# Mutating a nanobody against an Alkalibacillus NTF2 family protein

A surface that mixes nonpolar side chains, exposed backbone and charged groups poses a problem of balance: a binder must bury the nonpolar parts while replacing the hydrogen bonds that the polar parts make with water. The target here was such a case, a nuclear transport factor 2 (NTF2) family protein from Alkalibacillus, or possibly one domain of it. All structures and binding effects described were computed, and none was measured.

Target sequence: MNIVCEESCGNAPRKALLRDFSIALTSGDVDAFQDLAVDDLEWQYVGGDKIVGLDQLRHTIQSKGEDNIQELRLENIITHGKTAAVDGVIHYENETYMFCDVYEFNRADKNGKVTKVKSYLIPVPS

Starting nanobody: QVQLVETGGGLVQPGGSLRLSCTASGFPVIGYTMTWYRQAPGKQRELVAVISAVYNYKNYTDSVRGRFTISRDNTKNMVYLQMNSLKPEDTAVYYCNVGDSDSWGQGTQVTVSS

Predicted complex (target, then binder):
Amino acid sequence: MNIVCEESCGNAPRKALLRDFSIALTSGDVDAFQDLAVDDLEWQYVGGDKIVGLDQLRHTIQSKGEDNIQELRLENIITHGKTAAVDGVIHYENETYMFCDVYEFNRADKNGKVTKVKSYLIPVPS
Amino acid sequence: QVQLVETGGGLVQPGGSLRLSCTASGFPVIGYTMTWYRQAPGKQRELVAVISAVYNYKNYTDSVRGRFTISRDNTKNMVYLQMNSLKPEDTAVYYCNVGDSDSWGQGTQVTVSS
């Protein structure tokens, strides 16, 4: 998987955390994200499923079998207090999706952990 | 209402291929984790393949890895299972499912026999 990070990606502690969390999720790297989120993390696919619990999320993404993501492009990382947003583009072999993930943290400082993610994932013409 | 209809099963020789289709209505397949299961006579239903709501990650049970491919077509609201290099032990009724739902359709029979 190729990773492209546009503009000042990771030039602050919270932005670096969000970059690393996004990379871990799209790479299926369970070990990388388990220390960045609370045990009862909620992942909401907007318009679809909600996954409750870090263990359940791990089971959902803990596959190293078939890697179908060719490129992750992080375009904007925006932070404010206990909230943040990351948007970008995911390139699959034959499909392209744009996304915006809205994050909530349990603390506003650099030691905060992710408690909720709302994920907007939208297919776009290739 | 939520409905899942499996098609594409049939009789095929060992080494052959089939593509199963799952037509979904009442919800968008892109927004949900979709799963293929199979049940052979006298055995418990087992997971075969999954395509995740989280960034479309795909996973397979070990016995089919490298031979089967799960995919979805969001414009047709369908999920597919491409089955290559079929073996007699792949003979089963195949079912698609949304999330971990307890609701099962009739499935589609796959028979691999010479």
């Amino acid at each position: 998987m190729n990773i492209v990070c546009e503009e000042s990606c990771g030039n602050a502690p919270r932005k670096a955390l969000l970059r690393d969390f996004s990379i871990a999720l799209t790479s299926g790297d369970v070990d990388a994200f388990q220390d960045l989120a609370v045990d009862d993390l909620e992942w909401q696919y907007v318009g679809g499923d909600k996954i409750v619990g870090l263990d359940q999320l791990r089971h959902t993404i803990q596959s190293k079998g078939e890697d179908n993501i060719q490129e992750l492009r992080l375009e904007n990382i925006i932070t404010h207090g206990k909230t943040a947003a990351v948007d970008g583009v995911i390139h699959y072999e034959n499909e392209t999706y744009m996304f915006c993930d809205v994050y909530e943290f349990n603390r506003a400082d650099k030691n905060g952990k992710v408690t909720k993610v709302k994920s907007y994932l939208i297919p776009v013409p290739s | 209402q939520v409905q899942l209809v499996e098609t594409g099963g049939g009789l095929v020789q060992p080494g052959g291929s089939l593509r199963l289709s799952c037509t979904a209505s009442g919800f968008p397949v892109i927004g949900y984790t979709m799963t293929w299961y199979r049940q052979a006579p006298g055995k418990q239903r087992e997971l075969v393949a999954v395509i995740s709501a989280v960034y479309n990650y795909k996973n397979y049970t070990d016995s089919v890895r490298g031979r089967f491919t799960i995919s979805r077509d969001n414009t047709k609201n369908m999920v597919y299972l491409q089955m290559n290099s079929l073996k007699p032990e792949d003979t089963a009724v195949y079912y698609c499912n949304v999330g971990d739902s307890d609701s099962w359709g009739q499935g589609t029979q796959v028979t691999v026999s010479s």

Residues are numbered sequentially along each chain, without an antibody numbering scheme. Each step mutated the best design so far, the incumbent, and was compared with it. The starting nanobody had no reliably modelled binding pose.

## Step 1: G31T

With G31T in CDR1, predicted binding came out about equal to the incumbent's. Thr31 hydrogen-bonded to the backbone of target Gly47 and paired backbone to backbone with target Asp49. These contacts brought no evident advantage, and the mutation was dropped.

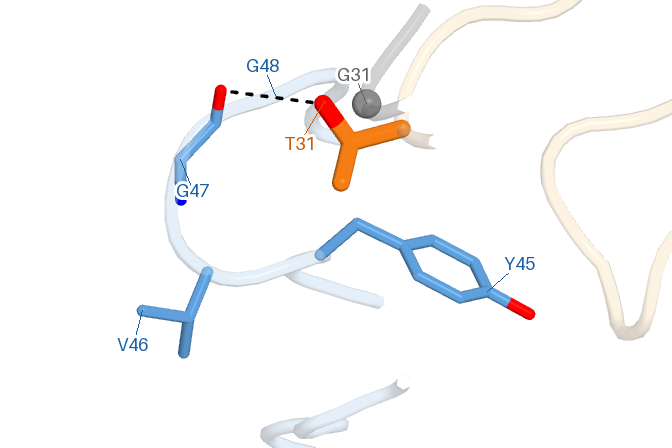
G31T near target Tyr45, Val46, Gly47 and Gly48, with the old side chain gray, the new one orange and target residues blue. Each close-up shows one of several predicted models, with close polar atoms joined by dashes; only those that persist from model to model count as bonds in the text.

## Step 2: T33H and V54L

The combination of T33H in CDR1 and V54L in CDR2 produced essentially no change in predicted binding. His33 hydrogen-bonded to target Asp49, while Leu54 rested against target Trp43 and Tyr45 and made a backbone hydrogen bond to the latter. Although leucine suits aromatic neighbours, the pair was not kept.

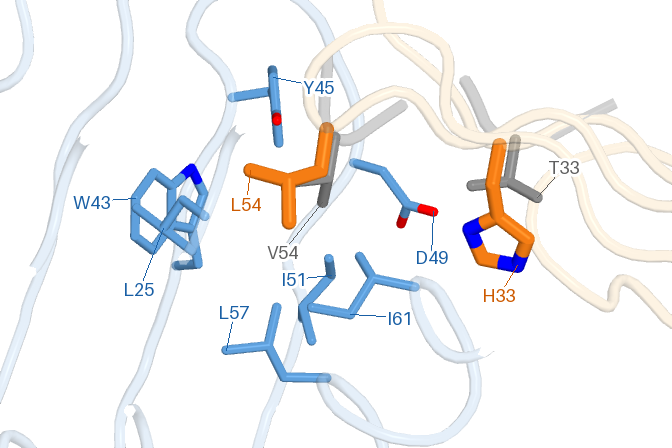
V54L and T33H with target Trp43, Tyr45 and Asp49.

## Step 3: Y55L

Y55L in CDR2 left modelled binding about unchanged. Neither the aromatic nor the aliphatic version settled into a dependable pose, and Tyr55 stayed.

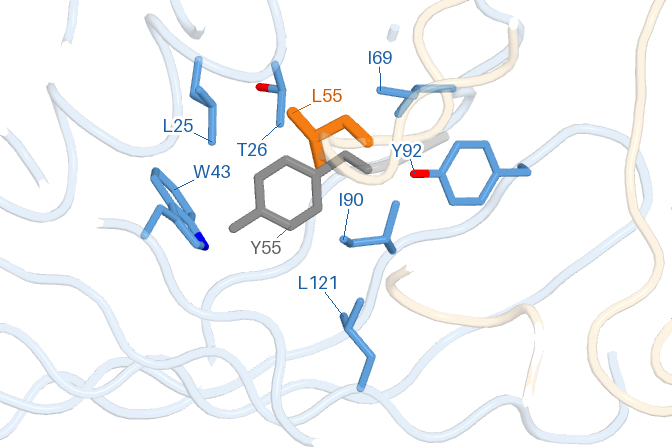
Y55L among target Leu25, Trp43, Ile69 and Ile90.

## Step 4: S52R

According to the prediction, S52R in CDR2 made the binder worse at holding the target. A long, charged side chain may have been hard to accommodate in place of serine, but no reliable pose was available to show this. Ser52 was retained.

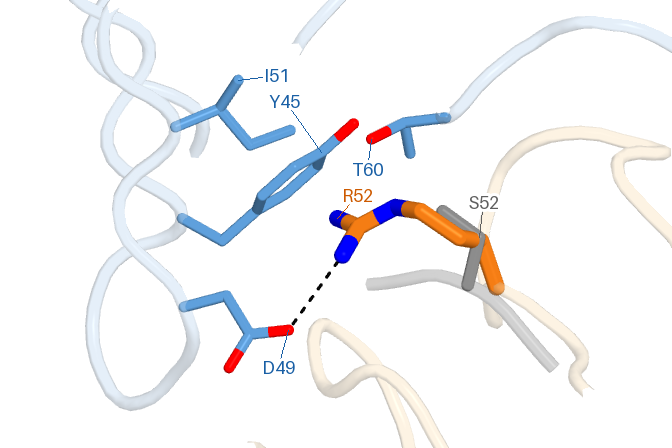
S52R near target Tyr45, Asp49, Ile51 and Thr60.

## Step 5: S52T and Y55F

With S52T and Y55F, computed binding was weaker than the incumbent's. One mutation added a methyl group and the other removed a hydroxyl. The pose remained uncertain and the loss could not be assigned to either, so both were discarded.

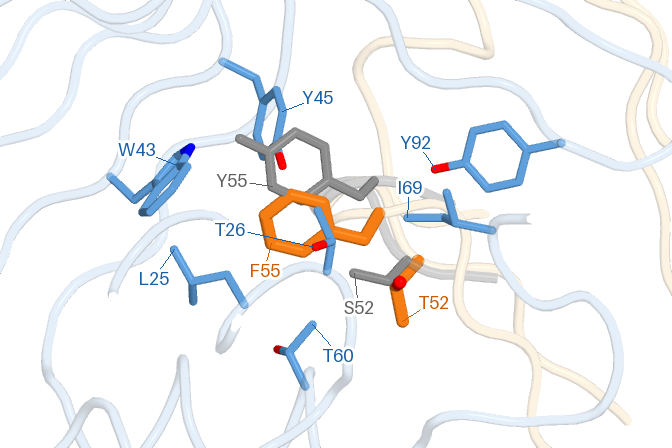
Y55F and S52T near target Leu25, Trp43, Tyr45 and Thr60.

## Step 6: Y55Q

Introducing Y55Q resulted in a predicted loss of binding, and it was rejected. No trustworthy contacts explained the loss. Since leucine had been tolerated, position 55 may have preferred a largely nonpolar side chain to an amide.

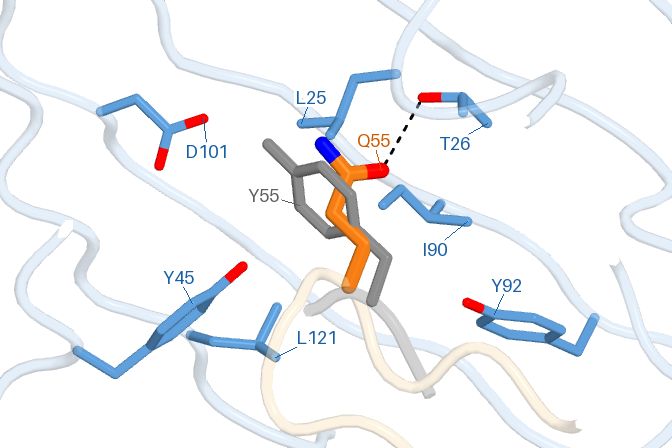
Y55Q among target Leu25, Ile90, Tyr92 and Asp101.

## Step 7: T33H and K58R

T33H together with K58R in CDR2 left predicted binding roughly where it was. The binder's placement was still unresolved, so neither side chain could be assigned a partner, and the incumbent stood.

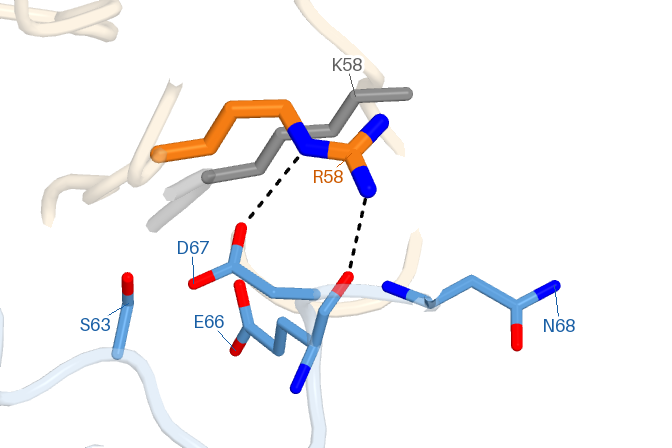
K58R near target Ser63, Glu66, Asp67 and Asn68.

## Step 8: K58R

According to the prediction, K58R alone made the binder better at holding the target. The model now gave a defined pose, with Arg58 forming a salt bridge to target Glu95. Arginine keeps lysine's charge but offers more hydrogen-bond donors to a carboxylate, which may have helped. The contrast with step 7 suggested that His33 had offset the benefit. This design became the incumbent.

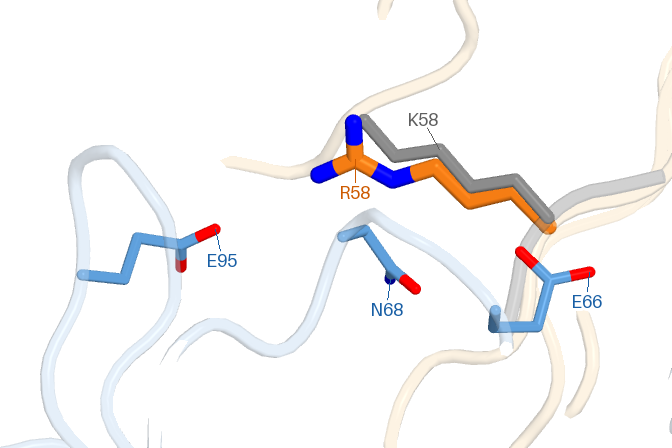
K58R with target Glu66, Asn68 and Glu95.

## Step 9: G31L and Y57R

With G31L in CDR1 and Y57R in CDR2, predicted binding came out far stronger than the incumbent's. Leu31 kept glycine's backbone bond to target Asp49 and added packing against target Tyr45, Gly47, Gly48 and Leu121.

Tyr57 had hydrogen-bonded to the target backbone from Leu25 to Gly28. Arg57 instead bonded to the backbone of target Thr26, Gln62 and Gly65, still lay against Ile61, and formed a salt bridge with Asp67. Its guanidinium group was well suited to this cluster of acceptors.

Nearby, binder Tyr55 left target Trp43, Asp101 and Leu121 for Ile69, while binder Ala53 and Arg58 gained backbone bonds to target Tyr45 and Glu66, respectively. Both mutations were carried forward, and neither could be credited alone.

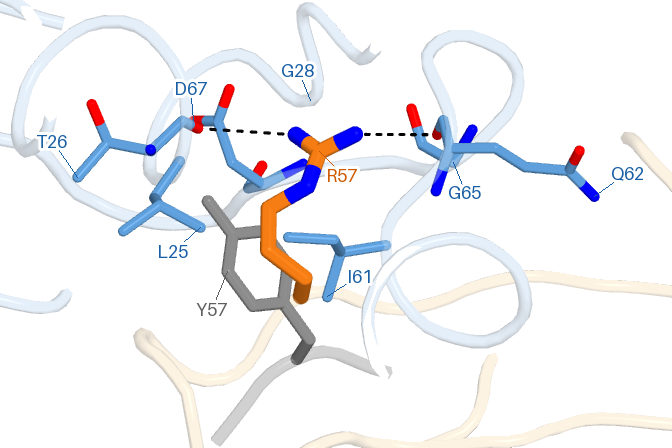
Y57R with target Thr26, Ile61, Gln62, Gly65 and Asp67.

## Step 10: N59I

The CDR2 mutation N59I caused a large loss of predicted binding. Asn59 had sat against target Gly65, whereas with isoleucine the binder no longer had a dependable pose. A branched, nonpolar side chain may have fitted poorly against this polar loop. Asn59 was retained.

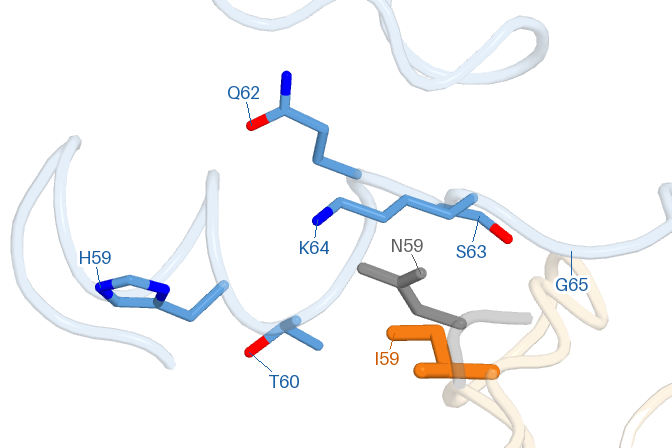
N59I near target Gln62, Ser63, Lys64 and Gly65.

## Step 11: S52F

S52F weakened modelled binding and was rejected. Ser52 had only grazed target Thr60 and Ile61. Phe52 packed against Thr60, and binder Thr33 and Val54 also gained contacts. However, binder Arg57 lost its bonds to the backbone of target Gln62 and Gly65, and binder Leu31 lost target Tyr45. The ring probably displaced more valuable interactions, consistent with the setbacks in both earlier designs that enlarged this residue.

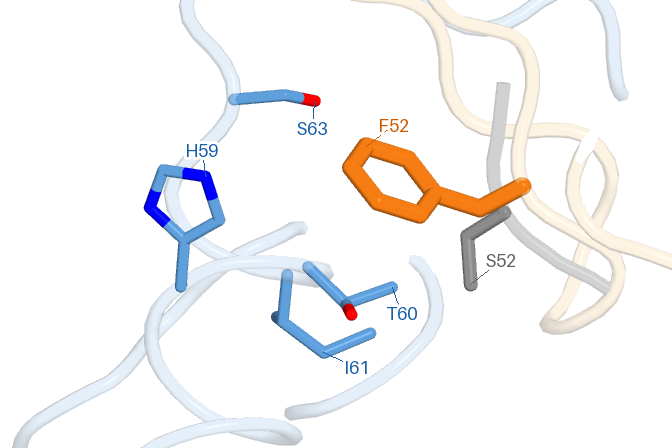
S52F beside target His59, Thr60, Ile61 and Ser63.

## Step 12: L31S

According to the prediction, L31S made the binder much worse at holding the target, and no reliable pose remained. Serine could still offer a backbone bond to target Asp49, but could not reproduce leucine's coverage of target Tyr45, Gly47, Gly48 and Leu121. That nonpolar packing therefore appeared important in this incumbent, which kept Leu31.

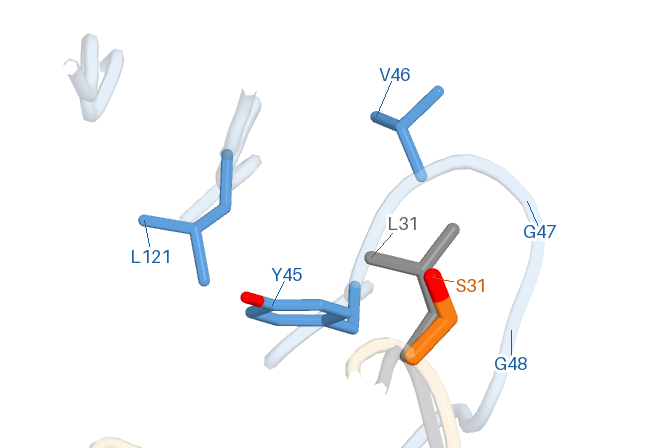
L31S near target Tyr45, Gly47, Gly48 and Leu121.

## Step 13: L31Y and R57V

With L31Y and R57V, computed binding fell far below the incumbent's, and the pose became uncertain. Valine could not supply Arg57's salt bridge to target Asp67 or its side-chain hydrogen bonds, and tyrosine may have been too large for Leu31's place. Their effects could not be separated, and both were discarded.

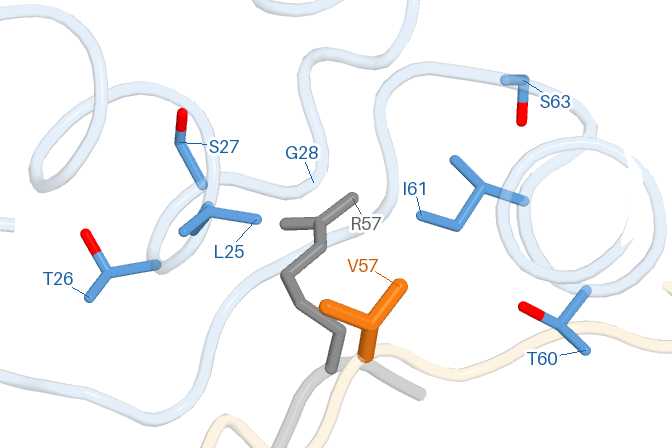
R57V near target Thr26, Ser27, Gly28 and Ile61.

## Step 14: R58K

The reversion R58K brought a loss of predicted binding. In the incumbent, Arg58 formed both a salt bridge and a backbone bond with target Glu66 and lay against target Asn68. Lys58 only brushed target Thr60, Ser63 and Asn68, and binder Asn59 lost contact with target Gly65. As in step 8, positive charge alone seemed insufficient, and arginine stayed.

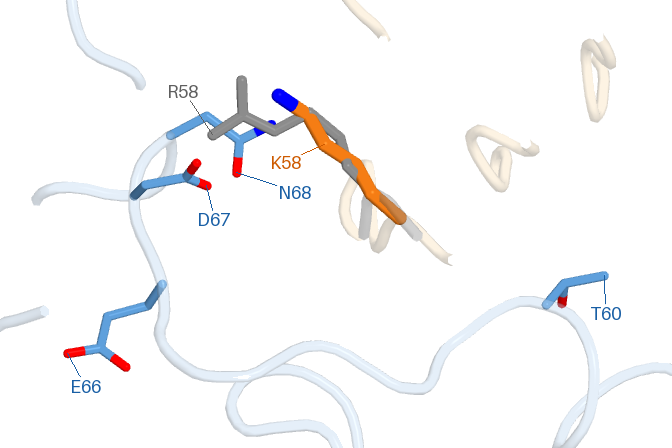
R58K with target Glu66, Asp67 and Asn68.

## Step 15: A53V

A53V in CDR2 strengthened predicted binding. Val53 packed against target Tyr45 as alanine had, but without the backbone hydrogen bond. Binder Arg57 gained packing on target Glu66, and framework Asp62 formed a salt bridge with target Lys64, while binder Leu31 lost target Tyr45 and Gly48. Better nonpolar coverage of the ring or the wider readjustment could have explained the gain. This design became the incumbent.

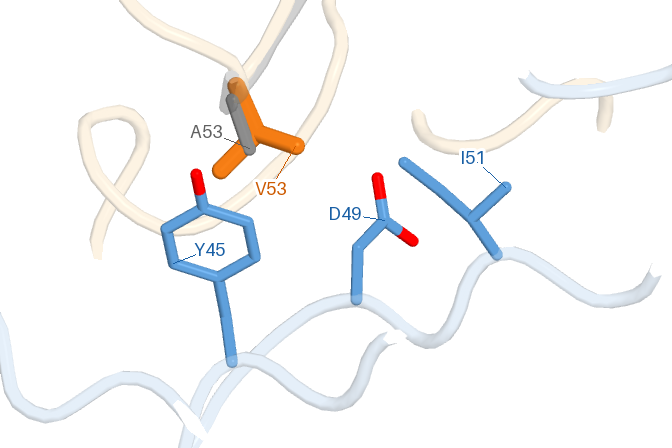
A53V with target Tyr45, Asp49 and Ile51.

## Step 16: N59G

According to the prediction, N59G made the binder about as good at holding the target as the incumbent. Asn59 had hydrogen-bonded to target Gln62 and packed against Gln62 and Gly65, which glycine hardly reached. The salt bridge from binder Asp62 to target Lys64 also disappeared, but new contacts from binder Leu31, Val50 and Ser52 may have compensated. Asparagine was kept, although its dispensability suggested that isoleucine's shape, more than the missing amide, had caused the loss in step 10.

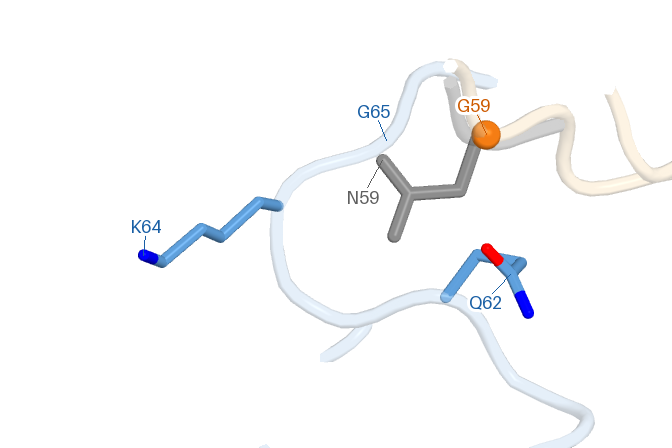
N59G near target Gln62, Lys64 and Gly65.

## Step 17: I30V

With I30V in CDR1, predicted binding came out about equal to the incumbent's. Ile30 had packed against target Tyr97 and Pro123, whereas the shorter valine reached only Tyr97. The proline contact thus seemed to contribute little. Ile30 was retained.

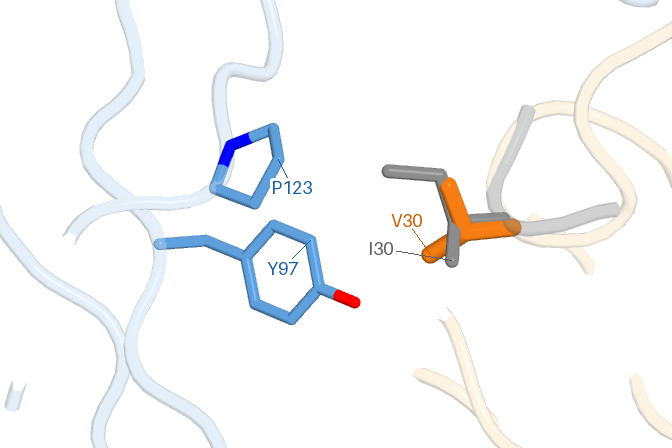
I30V with target Tyr97 and Pro123.

## The final design

The best design came from step 15 and carried G31L, A53V, Y57R and K58R. It was predicted to bind far better than the starting nanobody, with a confidently modelled interface.

Final nanobody: QVQLVETGGGLVQPGGSLRLSCTASGFPVILYTMTWYRQAPGKQRELVAVISVVYNRRNYTDSVRGRFTISRDNTKNMVYLQMNSLKPEDTAVYYCNVGDSDSWGQGTQVTVSS

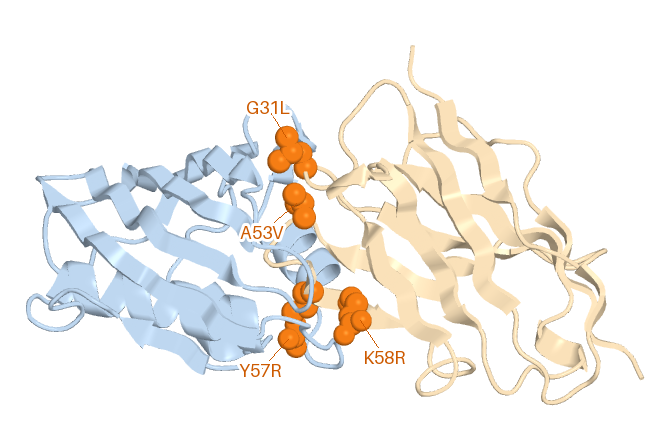
The whole final complex, with the target pale blue, the binder pale orange and side chains that differ from the start as orange spheres.

## What this target wants from a binder

The predictions favored nonpolar packing combined with arginines along the target's acidic loop. In CDR1, leucine at position 31 covered target Gly47 and Leu121 while its backbone paired with Asp49. In CDR2, Val53 and Val54 met target Tyr45, with Val54 also reaching Trp43 and Ile61, and Tyr55 lay among target Leu25, Ile69, Leu72 and Ile90. Arg57 engaged target Asp67 and nearby backbone, although it was never varied alone. Arg58 lay along target Glu66 and Asn68 and outperformed lysine in both direct comparisons.

The predictions also favored a small residue at position 52, and tolerated valine at 30 and glycine at 59. They argued against serine in place of Leu31, arginine or phenylalanine at 52, glutamine at 55, isoleucine at 59, and the pairing of Tyr31 with Val57.